The target is a bacterial DUF721 domain-containing protein.

Target sequence: MKRTDPKSVNQIIDEYLSHEGLTTTVDEQRAAYLWPEVVGHVINRYTTRRYVDKGVLHVYISSAPLKQELSFCRERLTADINAAIGRPVLTGIVIH

Starting minibinder sequence: HDEDEDIEKLEKRLEAIKKIIEALLELMKKLREKLKGGKDDDPDKDEDKDDDDEDEKSRIKKIIKQLIFILENLQQNADWIKEDIKRSRKKRQS

Predicted complex (target, then binder):
């Protein structure tokens, strides 16, 4: 007989990622992806490279004054990105 | 000494990223099949429902868009790791 599966799409994706052991990795990619949203388009224009390795978000900033300003905000930016993901994915940010 | 270990770590990261891309492409394929298969699993049509199937299809499409974006970022990271490996090899040879 017909059956509508009650699982939401989010539940299906979360189960797939958990079963494949990918949850942490996808969360790290979300953290790198969210950088422009957290810092805004102006600061993001100076971001030339970004990646996450072992829970640390690495960003490369082409403006020396901006590097200094962002370095004062590392803890707040880390918290903002984790809040946007909904889990404590990042332990820190390194600004290059 | 430690330079060989650094290249090996970069190569392991590259391989891990490639496996993640393959898994996300497979997930995306399953989501696209769910968009097509939803009609077959439920013989009821839109006229019989509160549009729950249309909301689910809209959710699936949004998730596929997010996966495409994540896949593009992963590919870019893989490309940067490949360049880092090439740089490390040149430093060792010079």

Every structure and effect described here comes from computational prediction, and none was measured.

## Candidate 1: position 69

Mutating the binder's phenylalanine 69 to glycine improved predicted affinity over the starting design. That design had no reliable placement on the target, whereas the candidate settled with Gly69, in its second helix, just grazing the target's Tyr33. So faint a contact explained little, though removing the ring may have let the helix approach more closely. This candidate became the parent, the design on which further mutations were made.

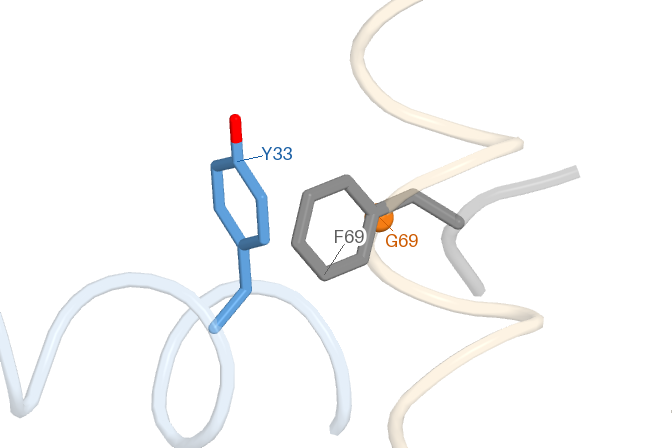
Phenylalanine 69 to glycine near the target's Tyr33, with the old side chain gray, the new one orange and target residues blue. Dashes in these pictures mark polar contacts in a single prediction; the text follows the consensus of the predictions, so the two can differ.

## Candidate 2: positions 26 and 80

With glutamate 26 to arginine and tryptophan 80 to phenylalanine, the candidate outperformed the parent in the prediction. In the first helix, Glu26 had only brushed the target's Tyr16, while Arg26 formed a salt bridge with the target's Glu20. In the second, Trp80 had rested on the target's Thr48 and Arg49, and the smaller Phe80 kept only Arg49. The binder's Arg13 also came near Arg49, a pairing of like charges. The new salt bridge plausibly helped, but neither mutation was tested alone. Both were kept.

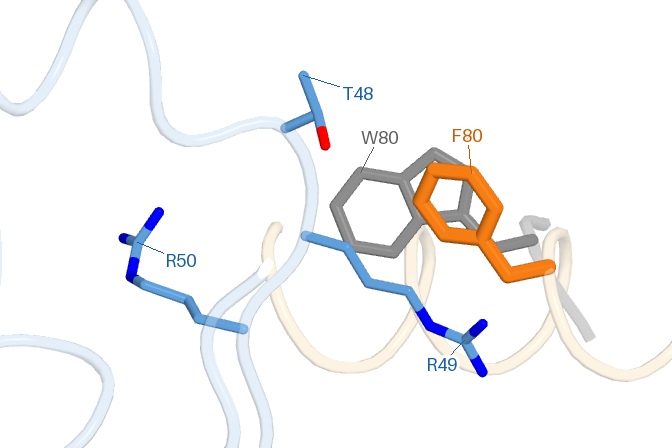
Tryptophan 80 to phenylalanine, with the target's Thr48, Arg49 and Arg50.

## Candidate 3: position 60

Changing isoleucine 60 to threonine appeared to leave modelled affinity higher. Both side chains packed against the target's Val9, but the binder's Glu56 now lay against the target's Ser8 and hydrogen-bonded to the backbone of Val9. The shorter threonine may have made room for this neighbor to engage. Thr60 was carried forward.

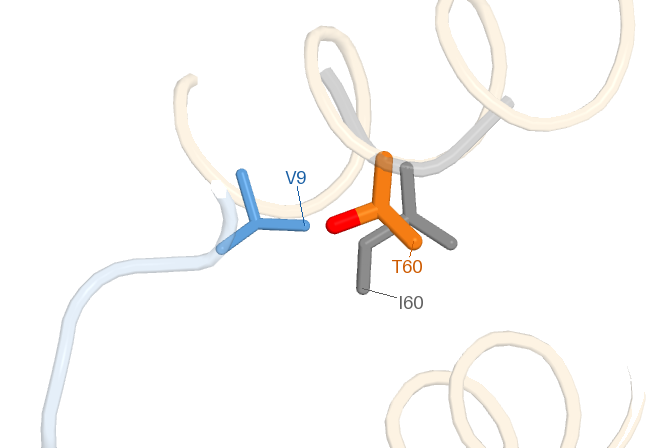
Isoleucine 60 to threonine beside the target's Val9.

## Candidate 4: position 73

As a result of asparagine 73 to leucine, predicted affinity was neither clearly gained nor lost. Asn73 had packed against Arg50, on a target strand, and hydrogen-bonded to its backbone. Leucine could not make that bond, but it stayed against Arg50 and reached the target's Ala32. The added packing may have offset the missing bond. The parent kept Asn73.

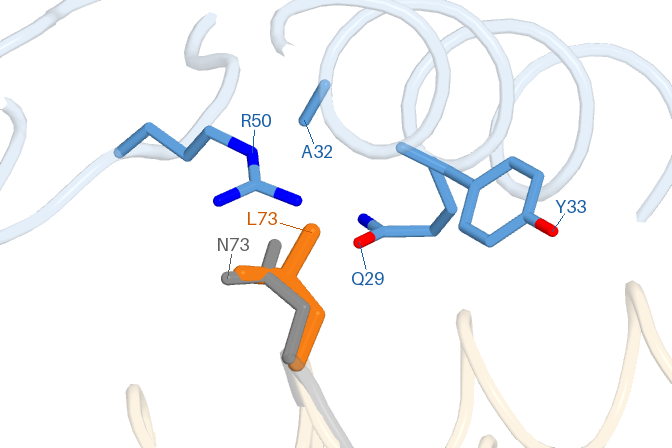
Asparagine 73 to leucine among the target's Gln29, Ala32, Tyr33 and Arg50.

## Candidate 5: positions 31 and 34

The variant with leucine 31 to arginine and lysine 34 to glutamine came out far behind the parent in predicted affinity. In the parent's first helix, Leu31 had covered the target's Ile13, and Lys34 had lain along the target's Val9 and Ile12. The candidate had no dependable binding position. Placing a charge on this hydrophobic patch was a likely cost, although shortening residue 34 could also have mattered. Both mutations were dropped.

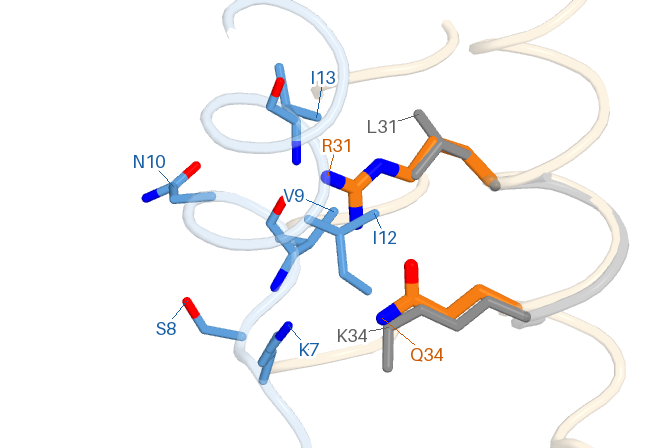
Leucine 31 to arginine and lysine 34 to glutamine, laid onto the parent's pose near the target's Val9, Ile12 and Ile13.

## Candidate 6: positions 56 and 70

Glutamate 56 to alanine, together with isoleucine 70 to valine, brought a steep decline in predicted affinity. Glu56 had held the target's Ser8 and Val9, while Ile70 had nestled among the target's Gln29, Arg30 and Tyr33. The candidate could not be placed with confidence. Each mutation trimmed a contacting side chain, so either or both could have been responsible. Neither was kept.

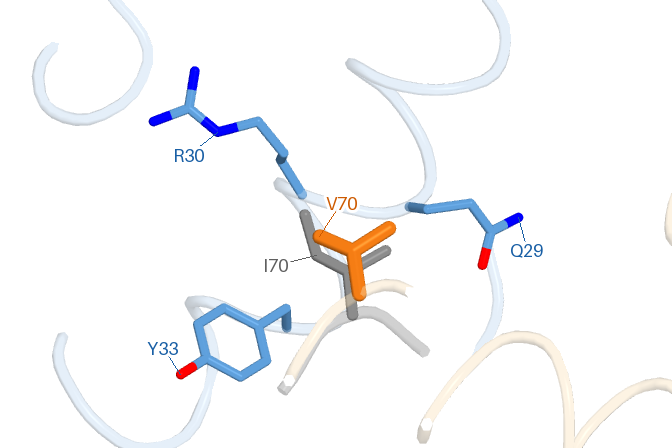
Isoleucine 70 to valine, with the target's Gln29, Arg30 and Tyr33.

## Candidate 7: position 70

Carrying isoleucine 70 to phenylalanine alone, the candidate badly underperformed the parent in the prediction. Ile70's fit against the target's Gln29, Arg30 and Tyr33 gave way to an uncertain arrangement of the two proteins. Phenylalanine is also hydrophobic, but larger and flatter, which suggested that this site was sensitive to shape. The parent stood.

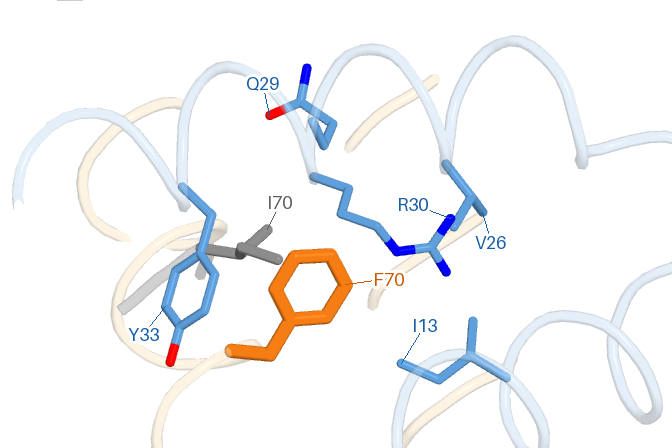
Isoleucine 70 to phenylalanine amid the target's Ile13, Val26, Gln29, Arg30 and Tyr33.

## Candidate 8: position 70

Isoleucine 70 to arginine seemed to leave computed affinity lower. The binder adopted a different pose, in which Arg70 hydrogen-bonded to the target's Asn10, packed on its Ile13 and formed a salt bridge with its Asp14, while lying close to its like-charged Arg30. A long, charged side chain apparently fitted the original site poorly, and the new contacts did not compensate. Ile70 stayed.

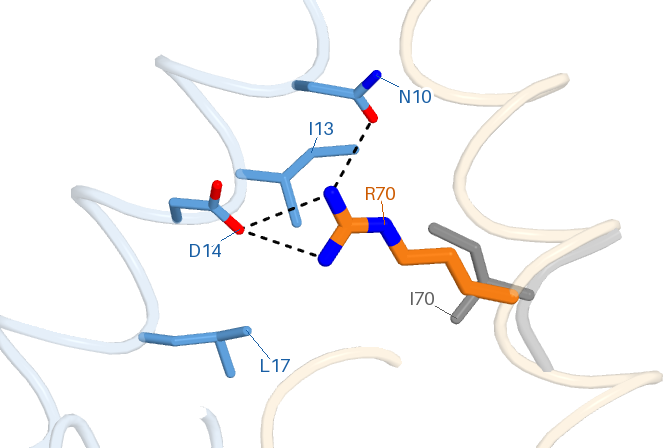
Isoleucine 70 to arginine, with the parent laid onto the new pose near the target's Asn10, Ile13 and Asp14.

## Candidate 9: positions 66 and 77

With glutamine 66 to methionine and asparagine 77 to glutamate, predicted affinity was gained. Gln66 had hydrogen-bonded to the target's Arg30 and leaned on its Tyr33, whereas Met66 packed against both. Asn77 had bonded to the backbone of the target's Arg50, whereas Glu77 formed a salt bridge with neighboring Arg49 and rested on Tyr51. The binder's Lys34 also gained a hydrogen bond to the backbone of the target's Lys7.

Flexible methionine suits an aromatic ring and an arginine's hydrocarbon stem, and glutamate complements a basic strand, so either mutation could have helped. Both entered the parent.

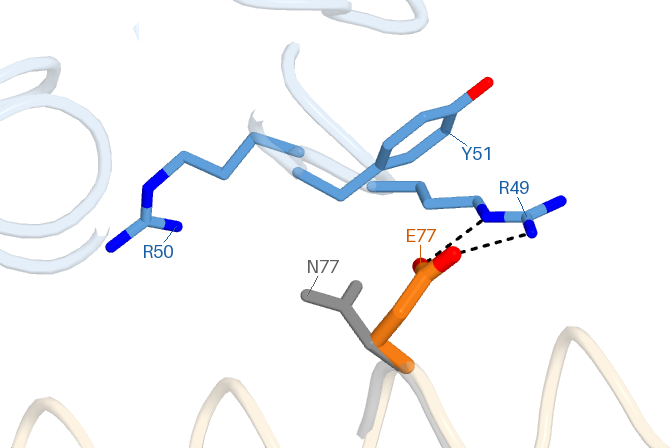
Asparagine 77 to glutamate beside the target's Arg49, Arg50 and Tyr51.

## Candidate 10: positions 26 and 56

The variant combining arginine 26 to alanine with glutamate 56 to methionine came out behind the parent in modelled affinity. Arg26 by now only skimmed the target's Tyr16 and Glu20, and Ala26 still skimmed Tyr16. Met56 made no lasting contact, giving up Glu56's hold on the target's Ser8 and Val9. Backbone-involving hydrogen bonds from the binder's Ala23 and Lys34 also disappeared, as did Thr60's packing. The larger contact loss was at position 56, but the pairing left the cause open. Neither mutation was retained.

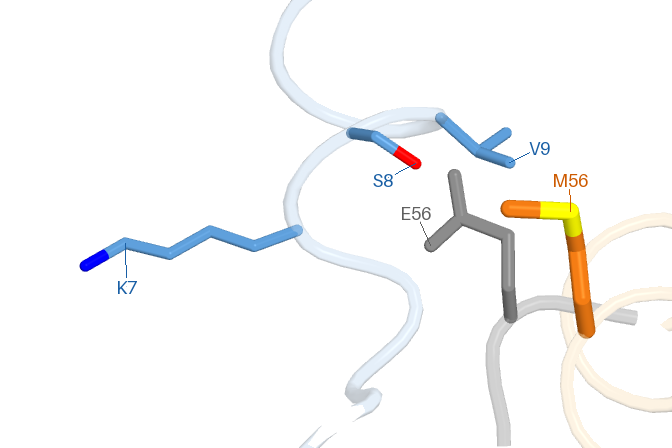
Glutamate 56 to methionine near the target's Lys7, Ser8 and Val9.

## Candidate 11: positions 27 and 80

Leucine 27 to tyrosine, paired with phenylalanine 80 to glutamine, caused a large drop in predicted affinity. Leu27 had sat against the target's Ile13 and Tyr16, and Phe80 against its Arg49, but the candidate found no convincing pose. Tyrosine may have fitted leucine's space poorly, and glutamine offered no ring for the arginine to lie on. Their separate effects were unknown, and both were discarded.

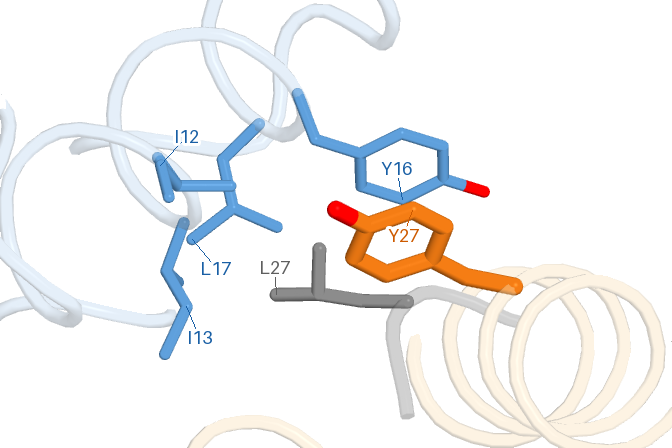
Leucine 27 to tyrosine among the target's Ile12, Ile13, Tyr16 and Leu17.

## Candidate 12: positions 26 and 59

Bearing arginine 26 to lysine and arginine 59 to valine, the candidate was predicted to underperform the parent. Lys26 lost even Arg26's light touch on the target's Tyr16 and Glu20. Val59 packed on the target's Val9 and Ile12, where Arg59 had only grazed Val9. However, the binder's Lys30, Lys34 and Glu56 lost contacts with the target's Tyr16, Lys7 and Ser8, respectively. Better local packing seemingly failed to make up for these scattered losses, and the parent was retained.

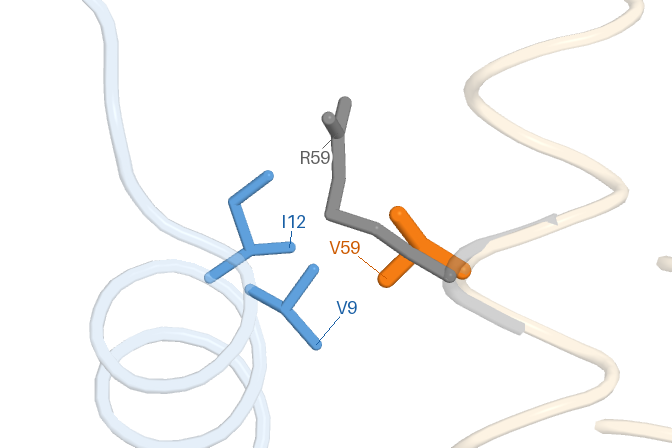
Arginine 59 to valine, with the parent laid onto the new pose beside the target's Val9 and Ile12.

## Candidate 13: positions 20, 27 and 80

Isoleucine 20 to phenylalanine, leucine 27 to glutamate and phenylalanine 80 to arginine together appeared to leave predicted affinity much lower. The original residues had packed on the target's Thr25, its Ile13 and Tyr16, and its Arg49, respectively. No trustworthy pose remained. Added bulk at 20, a charge facing hydrophobic residues at 27 and a positive charge facing arginine at 80 were all plausible liabilities. None was carried forward.

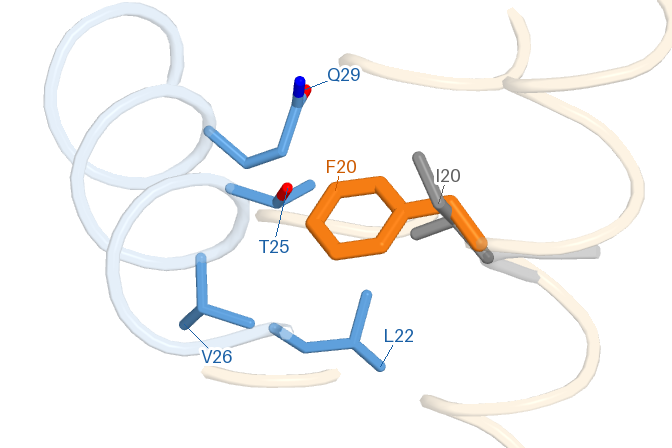
Isoleucine 20 to phenylalanine, laid onto the parent's pose near the target's Leu22, Thr25, Val26 and Gln29.

## Candidate 14: positions 23, 34 and 63

As a result of alanine 23 to serine, lysine 34 to tyrosine and isoleucine 63 to serine, computed affinity rose. Ser23 kept alanine's backbone hydrogen bond to the target's Tyr16 and added one from its hydroxyl. Tyr34 preserved the bond to the target's Lys7 backbone and the packing on Ile12, though not on Val9. Ser63 exchanged isoleucine's packing on the target's Val9 and Ile13 for a hydrogen bond to its Asn10.

The binder's Leu31 and Leu67 gained contacts with the target's Ile12 and Ile13, respectively, while Glu56 lost its bond to the target's Val9 and Ile70 left the target's Tyr33. Small polar residues may have let the leucines settle closer, but no single mutation could be credited. All three were kept.

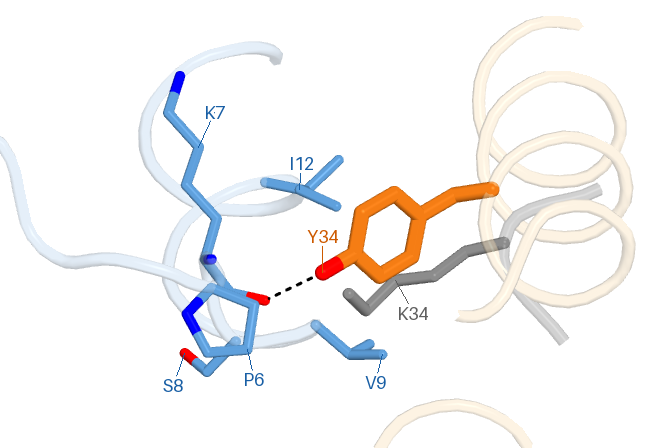
Lysine 34 to tyrosine, with the target's Pro6, Lys7, Ser8, Val9 and Ile12.

## Candidate 15: positions 73 and 77

The asparagine 73 to glutamine and glutamate 77 to phenylalanine variant came out behind the parent in predicted affinity. Gln73 abandoned the backbone of the target's Arg50, instead hydrogen-bonding to its Gln29 and Tyr33 and packing on the latter. Phe77 made no steady contact, forfeiting Glu77's salt bridge with the target's Arg49 and its packing on Tyr51. The binder's Asp84 also lost a salt bridge to Arg49.

The binder's Ile20 and Ile70 gained packing on the target's Leu22 and Arg30, and its Arg13 no longer crowded Arg49. Releasing the target's strand probably outweighed these gains. Neither mutation was adopted.

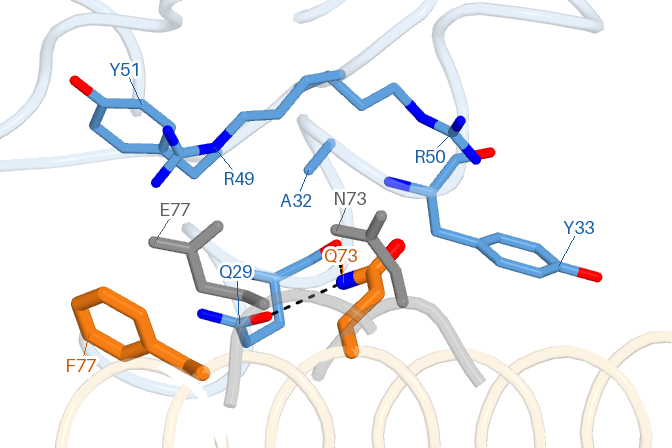
Asparagine 73 to glutamine and glutamate 77 to phenylalanine, with the target's Gln29, Tyr33, Arg49, Arg50 and Tyr51.

## Candidate 16: positions 27 and 70

Leucine 27 to asparagine with isoleucine 70 to arginine led to a sharp decline in modelled affinity. Leu27 had covered the target's Ile13 and Tyr16, and Ile70 had rested on its Gln29. Without them, the binder's position became uncertain. Arg70 alone had been unfavorable in an earlier parent, and a polar residue at 27 may have compounded the loss. The parent stayed unchanged.

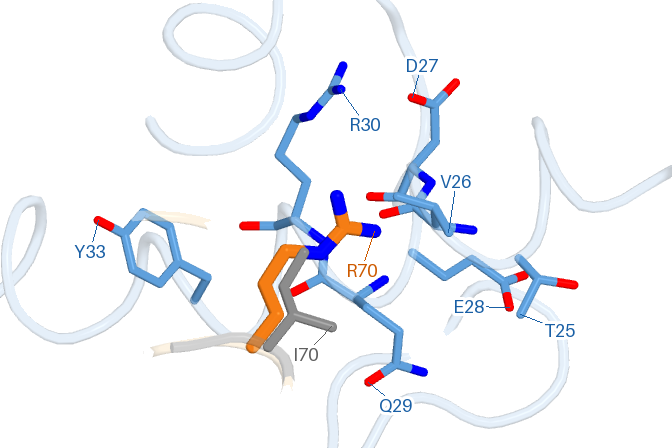
Isoleucine 70 to arginine, laid onto the parent's pose near the target's Val26, Gln29, Arg30 and Tyr33.

## The resulting design

Candidate 14 was the best overall, with a confidently modelled interface and predicted affinity far above that of the start. It carried the mutations from candidates 1, 2, 3, 9 and 14.

Final sequence: HDEDEDIEKLEKRLEAIKKIIESLLRLMKKLREYLKGGKDDDPDKDEDKDDDDEDEKSRTKKSIKMLIGILENLQQEADFIKEDIKRSRKKRQS

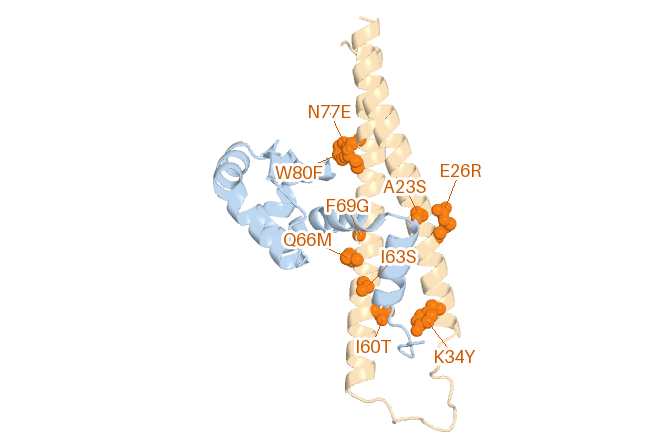
The final complex, with the target pale blue, the binder pale orange and side chains that differ from the start shown as orange spheres.

## What the target wants

The predictions favored hydrophobic cover for the target's helical Val9, Ile12, Ile13 and Tyr16, supplied by the binder's Leu27, Leu31, Tyr34 and Leu67, with the smaller Thr60 on Val9. Around that patch, the binder's Ser23, Ser63 and Tyr34 offered hydrogen bonds to the target's Tyr16, Asn10 and Lys7 backbone.

Along the target's helix from Thr25 to Tyr33, the favored design used nonpolar side chains at binder positions 20, 66, 70 and 74, with isoleucine at 70 and glycine at 69. At the target's strand, it set acidic Glu77 and Asp84 and aromatic Phe80 against Arg49. Binder position 73 accepted either asparagine's hydrogen bond or leucine's packing.

The predictions argued against phenylalanine or arginine at binder position 70. Less certainly, because these mutations came in groups, they disfavored replacing Leu27 or Leu31 with polar or charged residues, removing the ring at 80, or giving up the acids at 56 and 77.